Substitutions in an antibody Fv modelled against the toxin RelE

The target was the addiction module toxin RelE from Pseudomonadota: MRVSFNPEALAEAEEATRWYRDNGGSSPSRAFTQELRRVVLLASEQPGIGNAGLHGTVRLYFKRFPYTLVFRIQGESVRVIAIAHQSRRPGYWVERR

The starting Fv had these heavy (HC) and light (LC) chains, each numbered sequentially: VH: QVQLQQSGPRLVRPSQTLSLTCAISGDSVHGGRRYSNWIRQSPSRGLEWLGYTKPGSTIKNDYAVSVKSRITVNPDTSRNQFTLQLNSVTPEDTALYYCARSITRSLLAYWGQGTLVTVSS VL: QSALTQPASVSGSPGQSITISCTGTSSDVLKDDQVSWYQQHPDKAPKVLLYYAEFLWSGVSSRFSGSKSGNTASLTISGLQAEDQADYHCSSLGDSDQLVFGGGTKLTVL

The predicted pose of the binder on its target:
Amino acid sequence: MRVSFNPEALAEAEEATRWYRDNGGSSPSRAFTQELRRVVLLASEQPGIGNAGLHGTVRLYFKRFPYTLVFRIQGESVRVIAIAHQSRRPGYWVERR
Amino acid sequence: QVQLQQSGPRLVRPSQTLSLTCAISGDSVHGGRRYSNWIRQSPSRGLEWLGYTKPGSTIKNDYAVSVKSRITVNPDTSRNQFTLQLNSVTPEDTALYYCARSITRSLLAYWGQGTLVTVSS
Amino acid sequence: QSALTQPASVSGSPGQSITISCTGTSSDVLKDDQVSWYQQHPDKAPKVLLYYAEFLWSGVSSRFSGSKSGNTASLTISGLQAEDQADYHCSSLGDSDQLVFGGGTKLTVL
Repeated sequence: MRVSFNPEALAEAEEATRWYRDNGGSSPSRAFTQELRRVVLLASEQPGIGNAGLHGTVRLYFKRFPYTLVFRIQGESVRVIAIAHQSRRPGYWVERR
Repeated sequence: QVQLQQSGPRLVRPSQTLSLTCAISGDSVHGGRRYSNWIRQSPSRGLEWLGYTKPGSTIKNDYAVSVKSRITVNPDTSRNQFTLQLNSVTPEDTALYYCARSITRSLLAYWGQGTLVTVSS
Repeated sequence: QSALTQPASVSGSPGQSITISCTGTSSDVLKDDQVSWYQQHPDKAPKVLLYYAEFLWSGVSSRFSGSKSGNTASLTISGLQAEDQADYHCSSLGDSDQLVFGGGTKLTVL
């Protein structure tokens, strides 16, 4: 399936990547981006494997990082709604399309 | 739909200040996580990022090392635009100048039409 | 010299696949898969094709694809068409997290 990001979700990915680089160096930041890619690919190939979420979304958890991929299936594509840190309030992304 | 419309002079004399304006429609210059960038393009250097301005709790700017001493990028909320000022220009500053807006530092999603600026006597 | 190296030109025939490389001159360039690709036709502004090394921008044909391995990102165009004749630019964040571009690649469709 084709993948697209809500702009705020893309910004969240960049912020997390930068945070890990600034606080852990290149190794943890690369590990984060590899995990992001793995989870997005999993959503695109097996969209039914995730957990049902709020407002018609599906959730996939990151391994070893406190983040959740929040996405919707839109026709033949996956729309990433949020790269949500687990400390954020559930549904803070509800207005995103 | 986000659109960027550039304006400014096409000819600037050496030692003067180059000033360009980028007007935004379909989005706010002050909105969200929006980086307002200037880029230039020349045959000898290709595409060259010059700098950005970014809204936030304070306005944040960053500039390329090559021009840092001469460049200012400013937002103008009242006119929904942002500007480039490049001081003390030389013929080496002759280029096609673009404004661009990005959601992140790494992705230039929206581009203006370009302004060819010649610096010569 | 650019921090990102691209071949100056590539060519292909209609229907073929071609690949354009973008290699960082240091290990810190192309970090975190934050690589973007732009297409630029003559007398036009660049337009984004790919971001985060592999994701297609809205409205971009699936004939375009991207990957990254080590310190090299690749743009692949399958089913080459005459309209693909353009300049192609890669970009990433450099050592100080400032945006850098490759030197550009001219694609000729024969």

Every structure and outcome here was a computed prediction, with no measurement behind it.

The first mutant carried LC D32N. The aspartate had rested against target T17, formed a salt bridge with target R21 and hydrogen-bonded to target S29. Following the substitution, the complex showed essentially unchanged predicted binding, and the starting Fv remained the baseline. Asparagine kept all these contacts except the salt bridge, suggesting that the charge was dispensable.

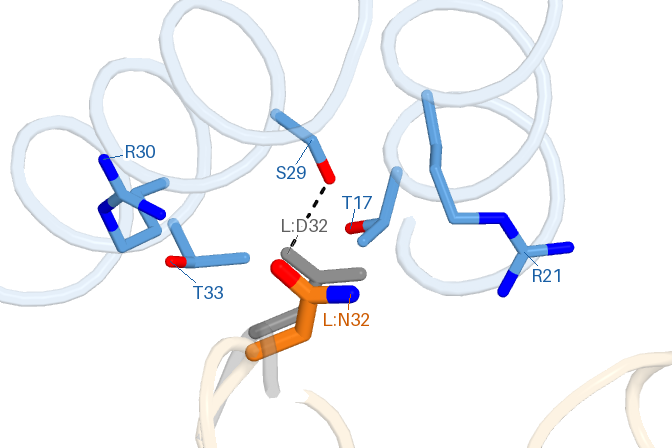
LC D32N is shown with target T17, R21, S29, R30 and T33, the old side chain in gray, the new in orange and target residues in blue. Throughout, dashed lines are the polar contacts of just the one model drawn; only those that persist from model to model count as bonds in the text.

LC F55L/L56Q altered neighbours in CDR-L2, where phenylalanine had covered target V3, F5 and V40 and leucine had met target R2. Checked in silico, the pair looked like a downgrade and was set aside. LC L55 reached only target F5, and LC Q56 grazed target V3. LC Y51 also lost its hydrogen bond to the target F5 backbone, a possible cause, although neither substitution could be blamed individually.

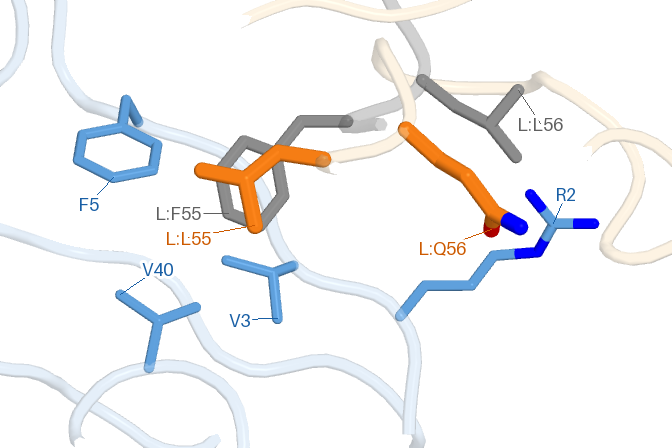
LC F55L/L56Q is shown with target R2, V3, F5 and V40.

LC F55S put a small polar residue in place of the same ring over target V3, F5 and V40. As far as predicted binding went, it was highly beneficial, and the mutant became the baseline. Serine hydrogen-bonded to the backbone of target V3, in a strand, and the pose shifted, with HC T104 and HC S106 gaining hydrogen bonds to target E14. The ring had probably obstructed a better overall fit despite its own contacts.

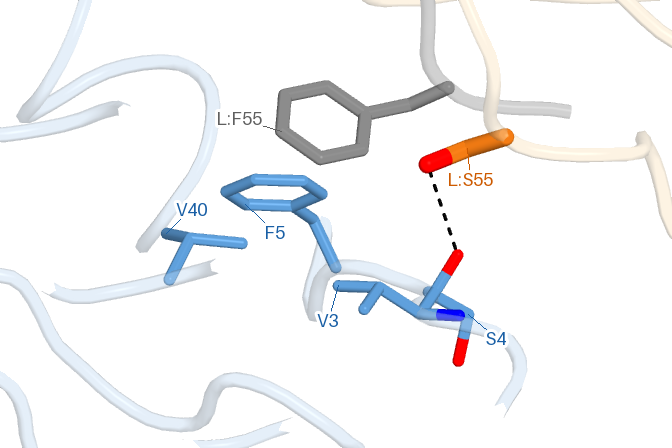
LC F55S is shown with target V3, S4, F5 and V40.

HC G32S with LC S55F replaced a CDR-H1 glycine that had no lasting target contact and the serine bonded to target V3. Much weaker binding was computed, and the baseline stood. HC S32 stayed off the target, while the ring regained its former contacts and the pose moved again. Since this reversed the preceding substitution, phenylalanine was the likely cause.

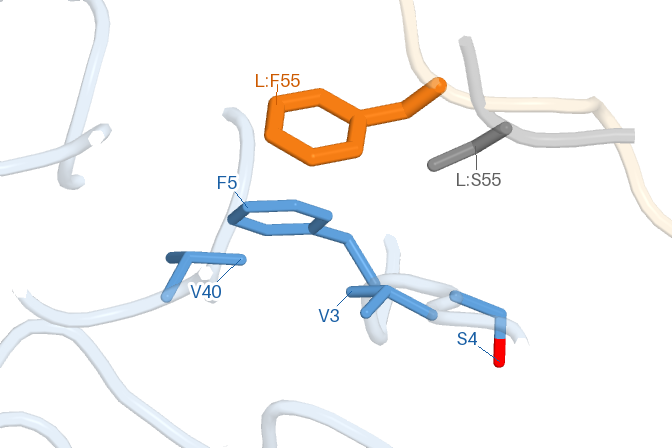
LC S55F is shown with target V3, S4, F5 and V40.

LC Y51K/L93F changed a framework tyrosine, which had lain against target F5 and L10 and hydrogen-bonded to the F5 backbone, and a CDR-L3 leucine that had skimmed target E14. With both in place, predicted binding was severely impaired, and neither was kept. The complex could not be modelled reliably, so no new contacts could be assigned. A charge at that hydrophobic patch was a plausible liability, but its effect was not isolated.

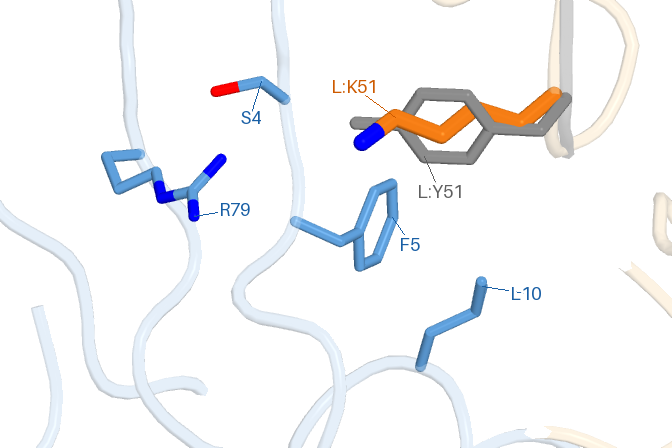
LC Y51K, laid onto the baseline pose, is shown with target S4, F5, L10 and R79.

HC R33N was combined with LC D95Q. The CDR-H1 arginine had formed salt bridges with target E8 and E15 and touched target A11, whereas the aspartate had hardly reached target R21. In silico this looked like a large downgrade, and it was dropped. HC N33 only brushed target E8 and A11, LC Q95 made no stable contact, and several CDR-H3 hydrogen bonds to target E14 disappeared. A short, neutral amide probably could not replace arginine along this acidic helix face.

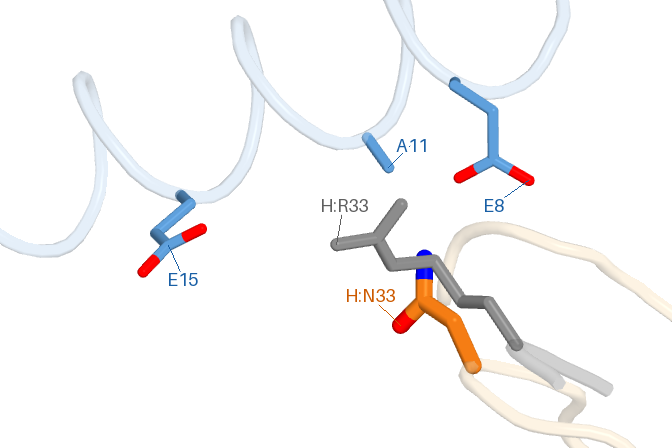
HC R33N is shown with target E8, A11 and E15.

HC R33S/I103S removed the same bridging arginine and a CDR-H3 isoleucine that had leaned on target P7. For modelled binding the pair was strongly detrimental, leaving the baseline in place. HC S33 lost hold of the target, and HC S103 scarcely reached target P7 and A11. The loss of either the charge pairing or the nonpolar contact could have contributed.

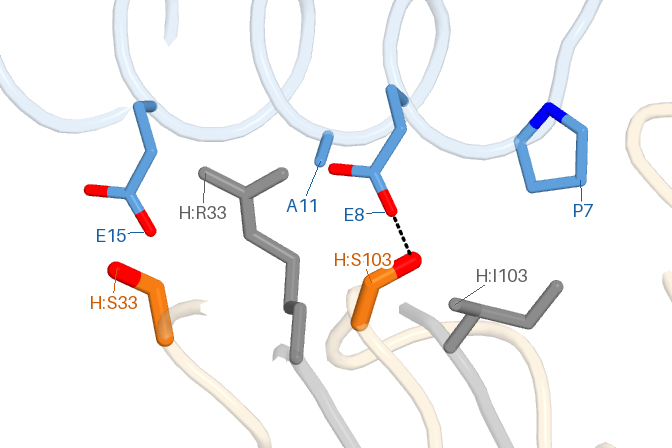
HC R33S/I103S is shown with target P7, E8, A11 and E15.

LC D32N/S96K replaced an aspartate now lying against target T17 and T33, and a serine at the fringe of target R18. Computed binding was about the same, and the pair was not adopted. Asparagine preserved both contacts and lysine found no steady partner, consistent with charge mattering little at either site.

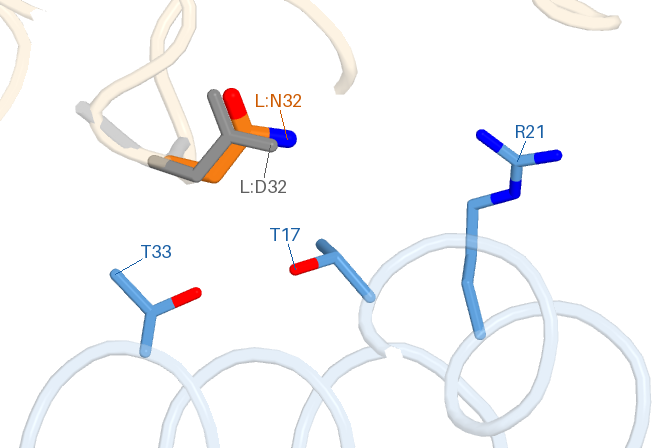
LC D32N is shown with target T17, R21 and T33.

HC L107I with LC D32F changed a leucine that had just reached target L10, and again the aspartate against target T17 and T33. Afterwards the complex showed little change in predicted binding, and the baseline was retained. Isoleucine remained marginal, phenylalanine made no persistent contact, and the shifted pose lacked several CDR-H3 hydrogen bonds to target E14. The contacts did not explain why those losses were tolerated.

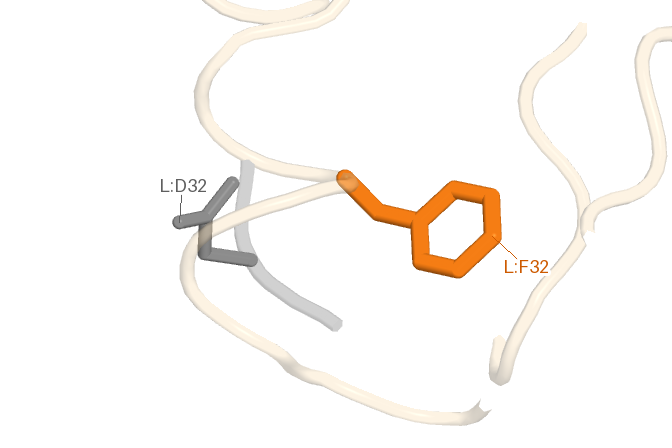
LC D32F is shown with the old binder laid onto the new pose and no target residue near enough to draw.

HC R33Y with LC L56W placed aromatics where arginine had bridged target E8 and E15 and leucine had touched target R2. On computational inspection it looked like a marked downgrade and was discarded. In an altered pose, tyrosine met target P7 and tryptophan spread over target V3, F5, L36 and R37. The added packing apparently did not make up for the lost salt bridges, although the tryptophan itself may have displaced the Fv.

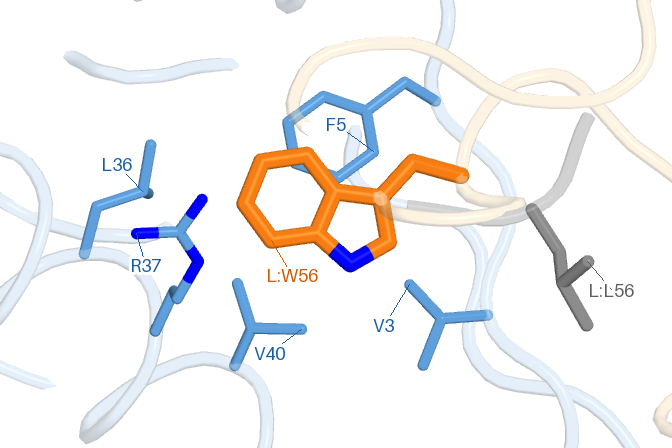
LC L56W, with the old binder laid onto the new pose, is shown with target V3, F5, L36, R37 and V40.

HC R105Y changed a CDR-H3 residue whose backbone had hydrogen-bonded to target E14. In terms of predicted binding, it was very detrimental and went no further. Tyrosine lay against target R18 and hydrogen-bonded to it, but both it and HC S106 lacked the earlier backbone bonds to target E14. Accommodating the ring probably disturbed the loop's fit around that carboxylate.

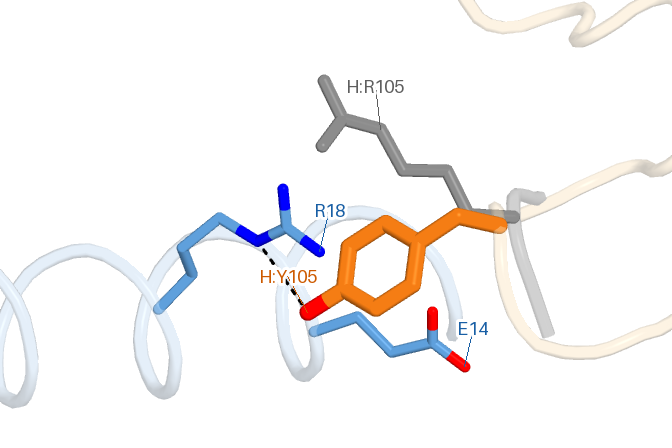
HC R105Y is shown with target E14 and R18.

LC K31R/D33Y altered CDR-L1, where lysine had brushed target R21, S26 and T33 and aspartate had formed a salt bridge with target R37. Tighter binding was computed, and this mutant became the baseline. LC R31 only grazed target T33, while LC Y33 settled against target R37 and LC E54 took over the salt bridge. Giving that arginine both an aromatic and an acidic partner was a plausible source of the gain, though neither substitution was tested alone.

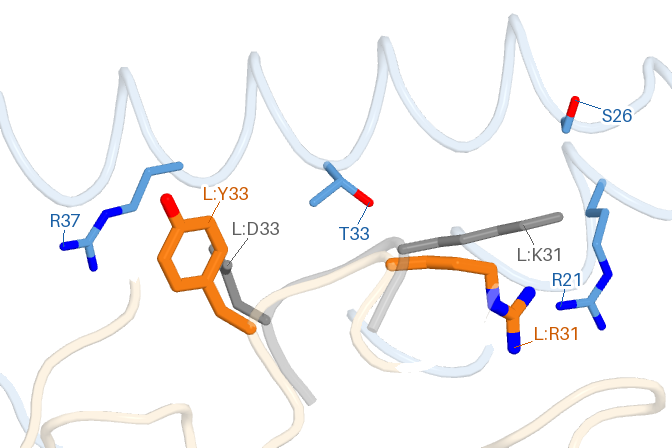
LC K31R/D33Y is shown with target R21, S26, T33 and R37.

HC S106D with LC Y33D replaced a serine that had held target E14 through both backbone and side chain, and the tyrosine on target R37. Following these substitutions, the modelled complex showed impaired binding, so the baseline stayed. The pose shifted and neither aspartate engaged the target. Repulsion between HC D106 and target E14, together with the lost aromatic contact, offered a likely explanation.

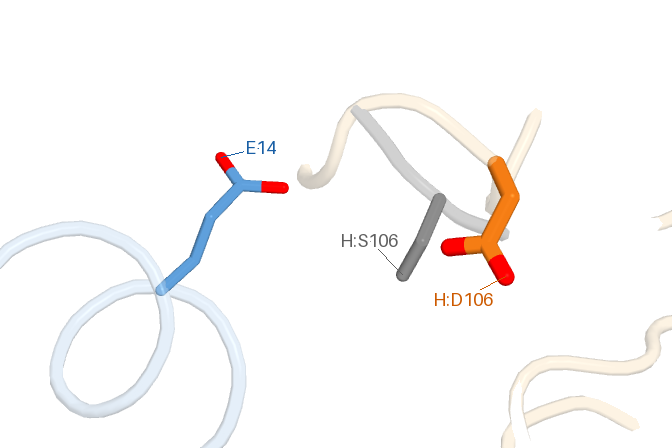
HC S106D is shown with target E14.

HC I59W with LC Y33N changed a CDR-H2 isoleucine with no regular target contact and, once more, the tyrosine on target R37. Checked in silico, it looked like a steep downgrade and was not kept. Neither new residue held the target, the pose moved, and HC S106 lost its bonds to target E14. This again suggested value in the tyrosine, although an indirect effect of tryptophan could not be excluded.

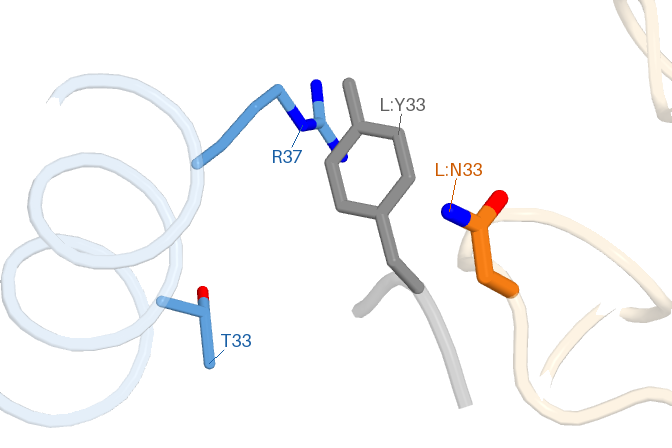
LC Y33N is shown with target T33 and R37.

LC Y51F removed only the hydroxyl from the tyrosine that had contacted target F5 and L10 and bonded to the F5 backbone. Where predicted binding was concerned, it was detrimental, and tyrosine was retained. The ring still met target F5 and L10 and added P7, but the hydrogen bond was gone, and LC S55 switched its backbone partner from target V3 to F5. The hydroxyl probably helped position the Fv along the strand.

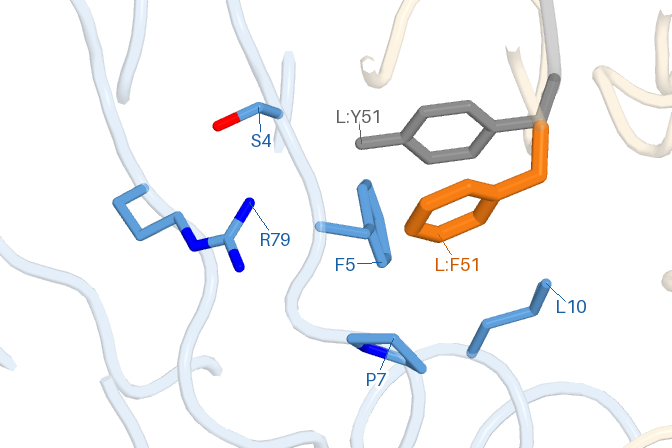
LC Y51F is shown with target S4, F5, P7, L10 and R79.

LC Q34Y/L93K replaced residues in CDR-L1 and CDR-L3 that had both rested against target E14. The calculation gave tighter binding, and the pair entered the baseline. Tyrosine lay along target L10, A13, E14 and T17, hydrogen-bonding to T17 and the A13 backbone, while lysine formed a salt bridge with target E14. Broader coverage of the helix and a complementary charge could each have helped, but their shares were not separated.

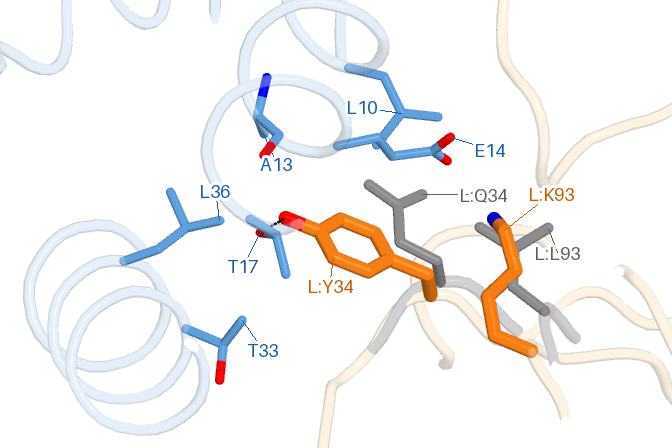
LC Q34Y/L93K is shown with target L10, A13, E14, T17, T33 and L36.

HC I103Y enlarged the residue that had leaned on target P7. With tyrosine there, the complex showed practically unchanged predicted binding, and isoleucine stayed. The ring touched the same proline and nothing more, so its extra bulk apparently added little.

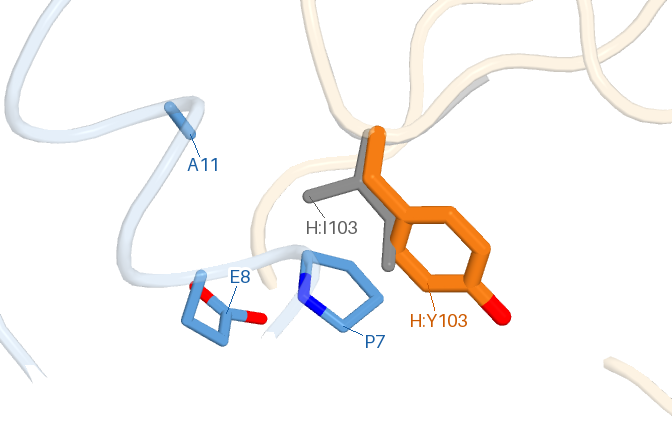
HC I103Y is shown with target P7, E8 and A11.

The best design overall carried LC K31R/D33Y/Q34Y/F55S/L93K with an unaltered HC. It had a confidently modelled interface and was predicted to bind far better than the starting Fv.

Its sequence was: VH: QVQLQQSGPRLVRPSQTLSLTCAISGDSVHGGRRYSNWIRQSPSRGLEWLGYTKPGSTIKNDYAVSVKSRITVNPDTSRNQFTLQLNSVTPEDTALYYCARSITRSLLAYWGQGTLVTVSS VL: QSALTQPASVSGSPGQSITISCTGTSSDVLRDYYVSWYQQHPDKAPKVLLYYAESLWSGVSSRFSGSKSGNTASLTISGLQAEDQADYHCSSKGDSDQLVFGGGTKLTVL

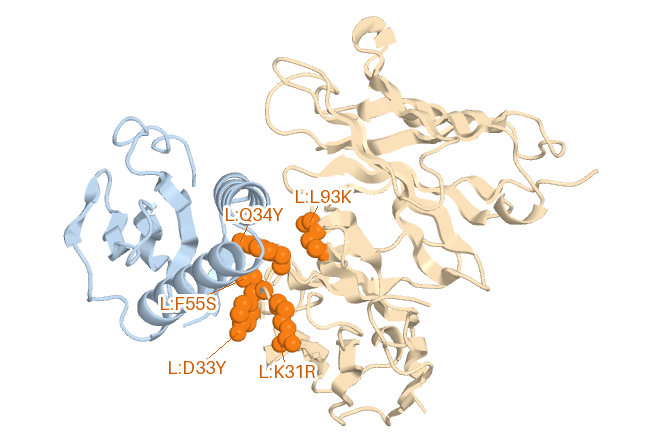
The whole final complex is shown with the target in pale blue, the binder in pale orange and side chains differing from the start as orange spheres.

The predictions favored a binder that matched the acidic helix face of RelE. Arginine at HC 33 paired with target E8 and E15, while target E14 was held by the backbone of HC R105, serine at HC 106 and lysine at LC 93. Tyrosine at LC 34 covered the same helix, and either isoleucine or tyrosine at HC 103 served against target P7. Along the strand at target V3 and F5, the models preferred hydroxyls able to bond to backbone, from tyrosine at LC 51 and a small serine at LC 55. Target R37 was best met by tyrosine at LC 33 together with glutamate at LC 54, whereas LC 32 tolerated varied side chains.

Single substitutions argued against phenylalanine at LC 55 or LC 51 and tyrosine at HC 105. Less directly, paired substitutions argued against losing HC R33 or LC Y33, or placing an acid beside target E14. Extra aromatic packing was generally disfavored when it came at the expense of these polar anchors.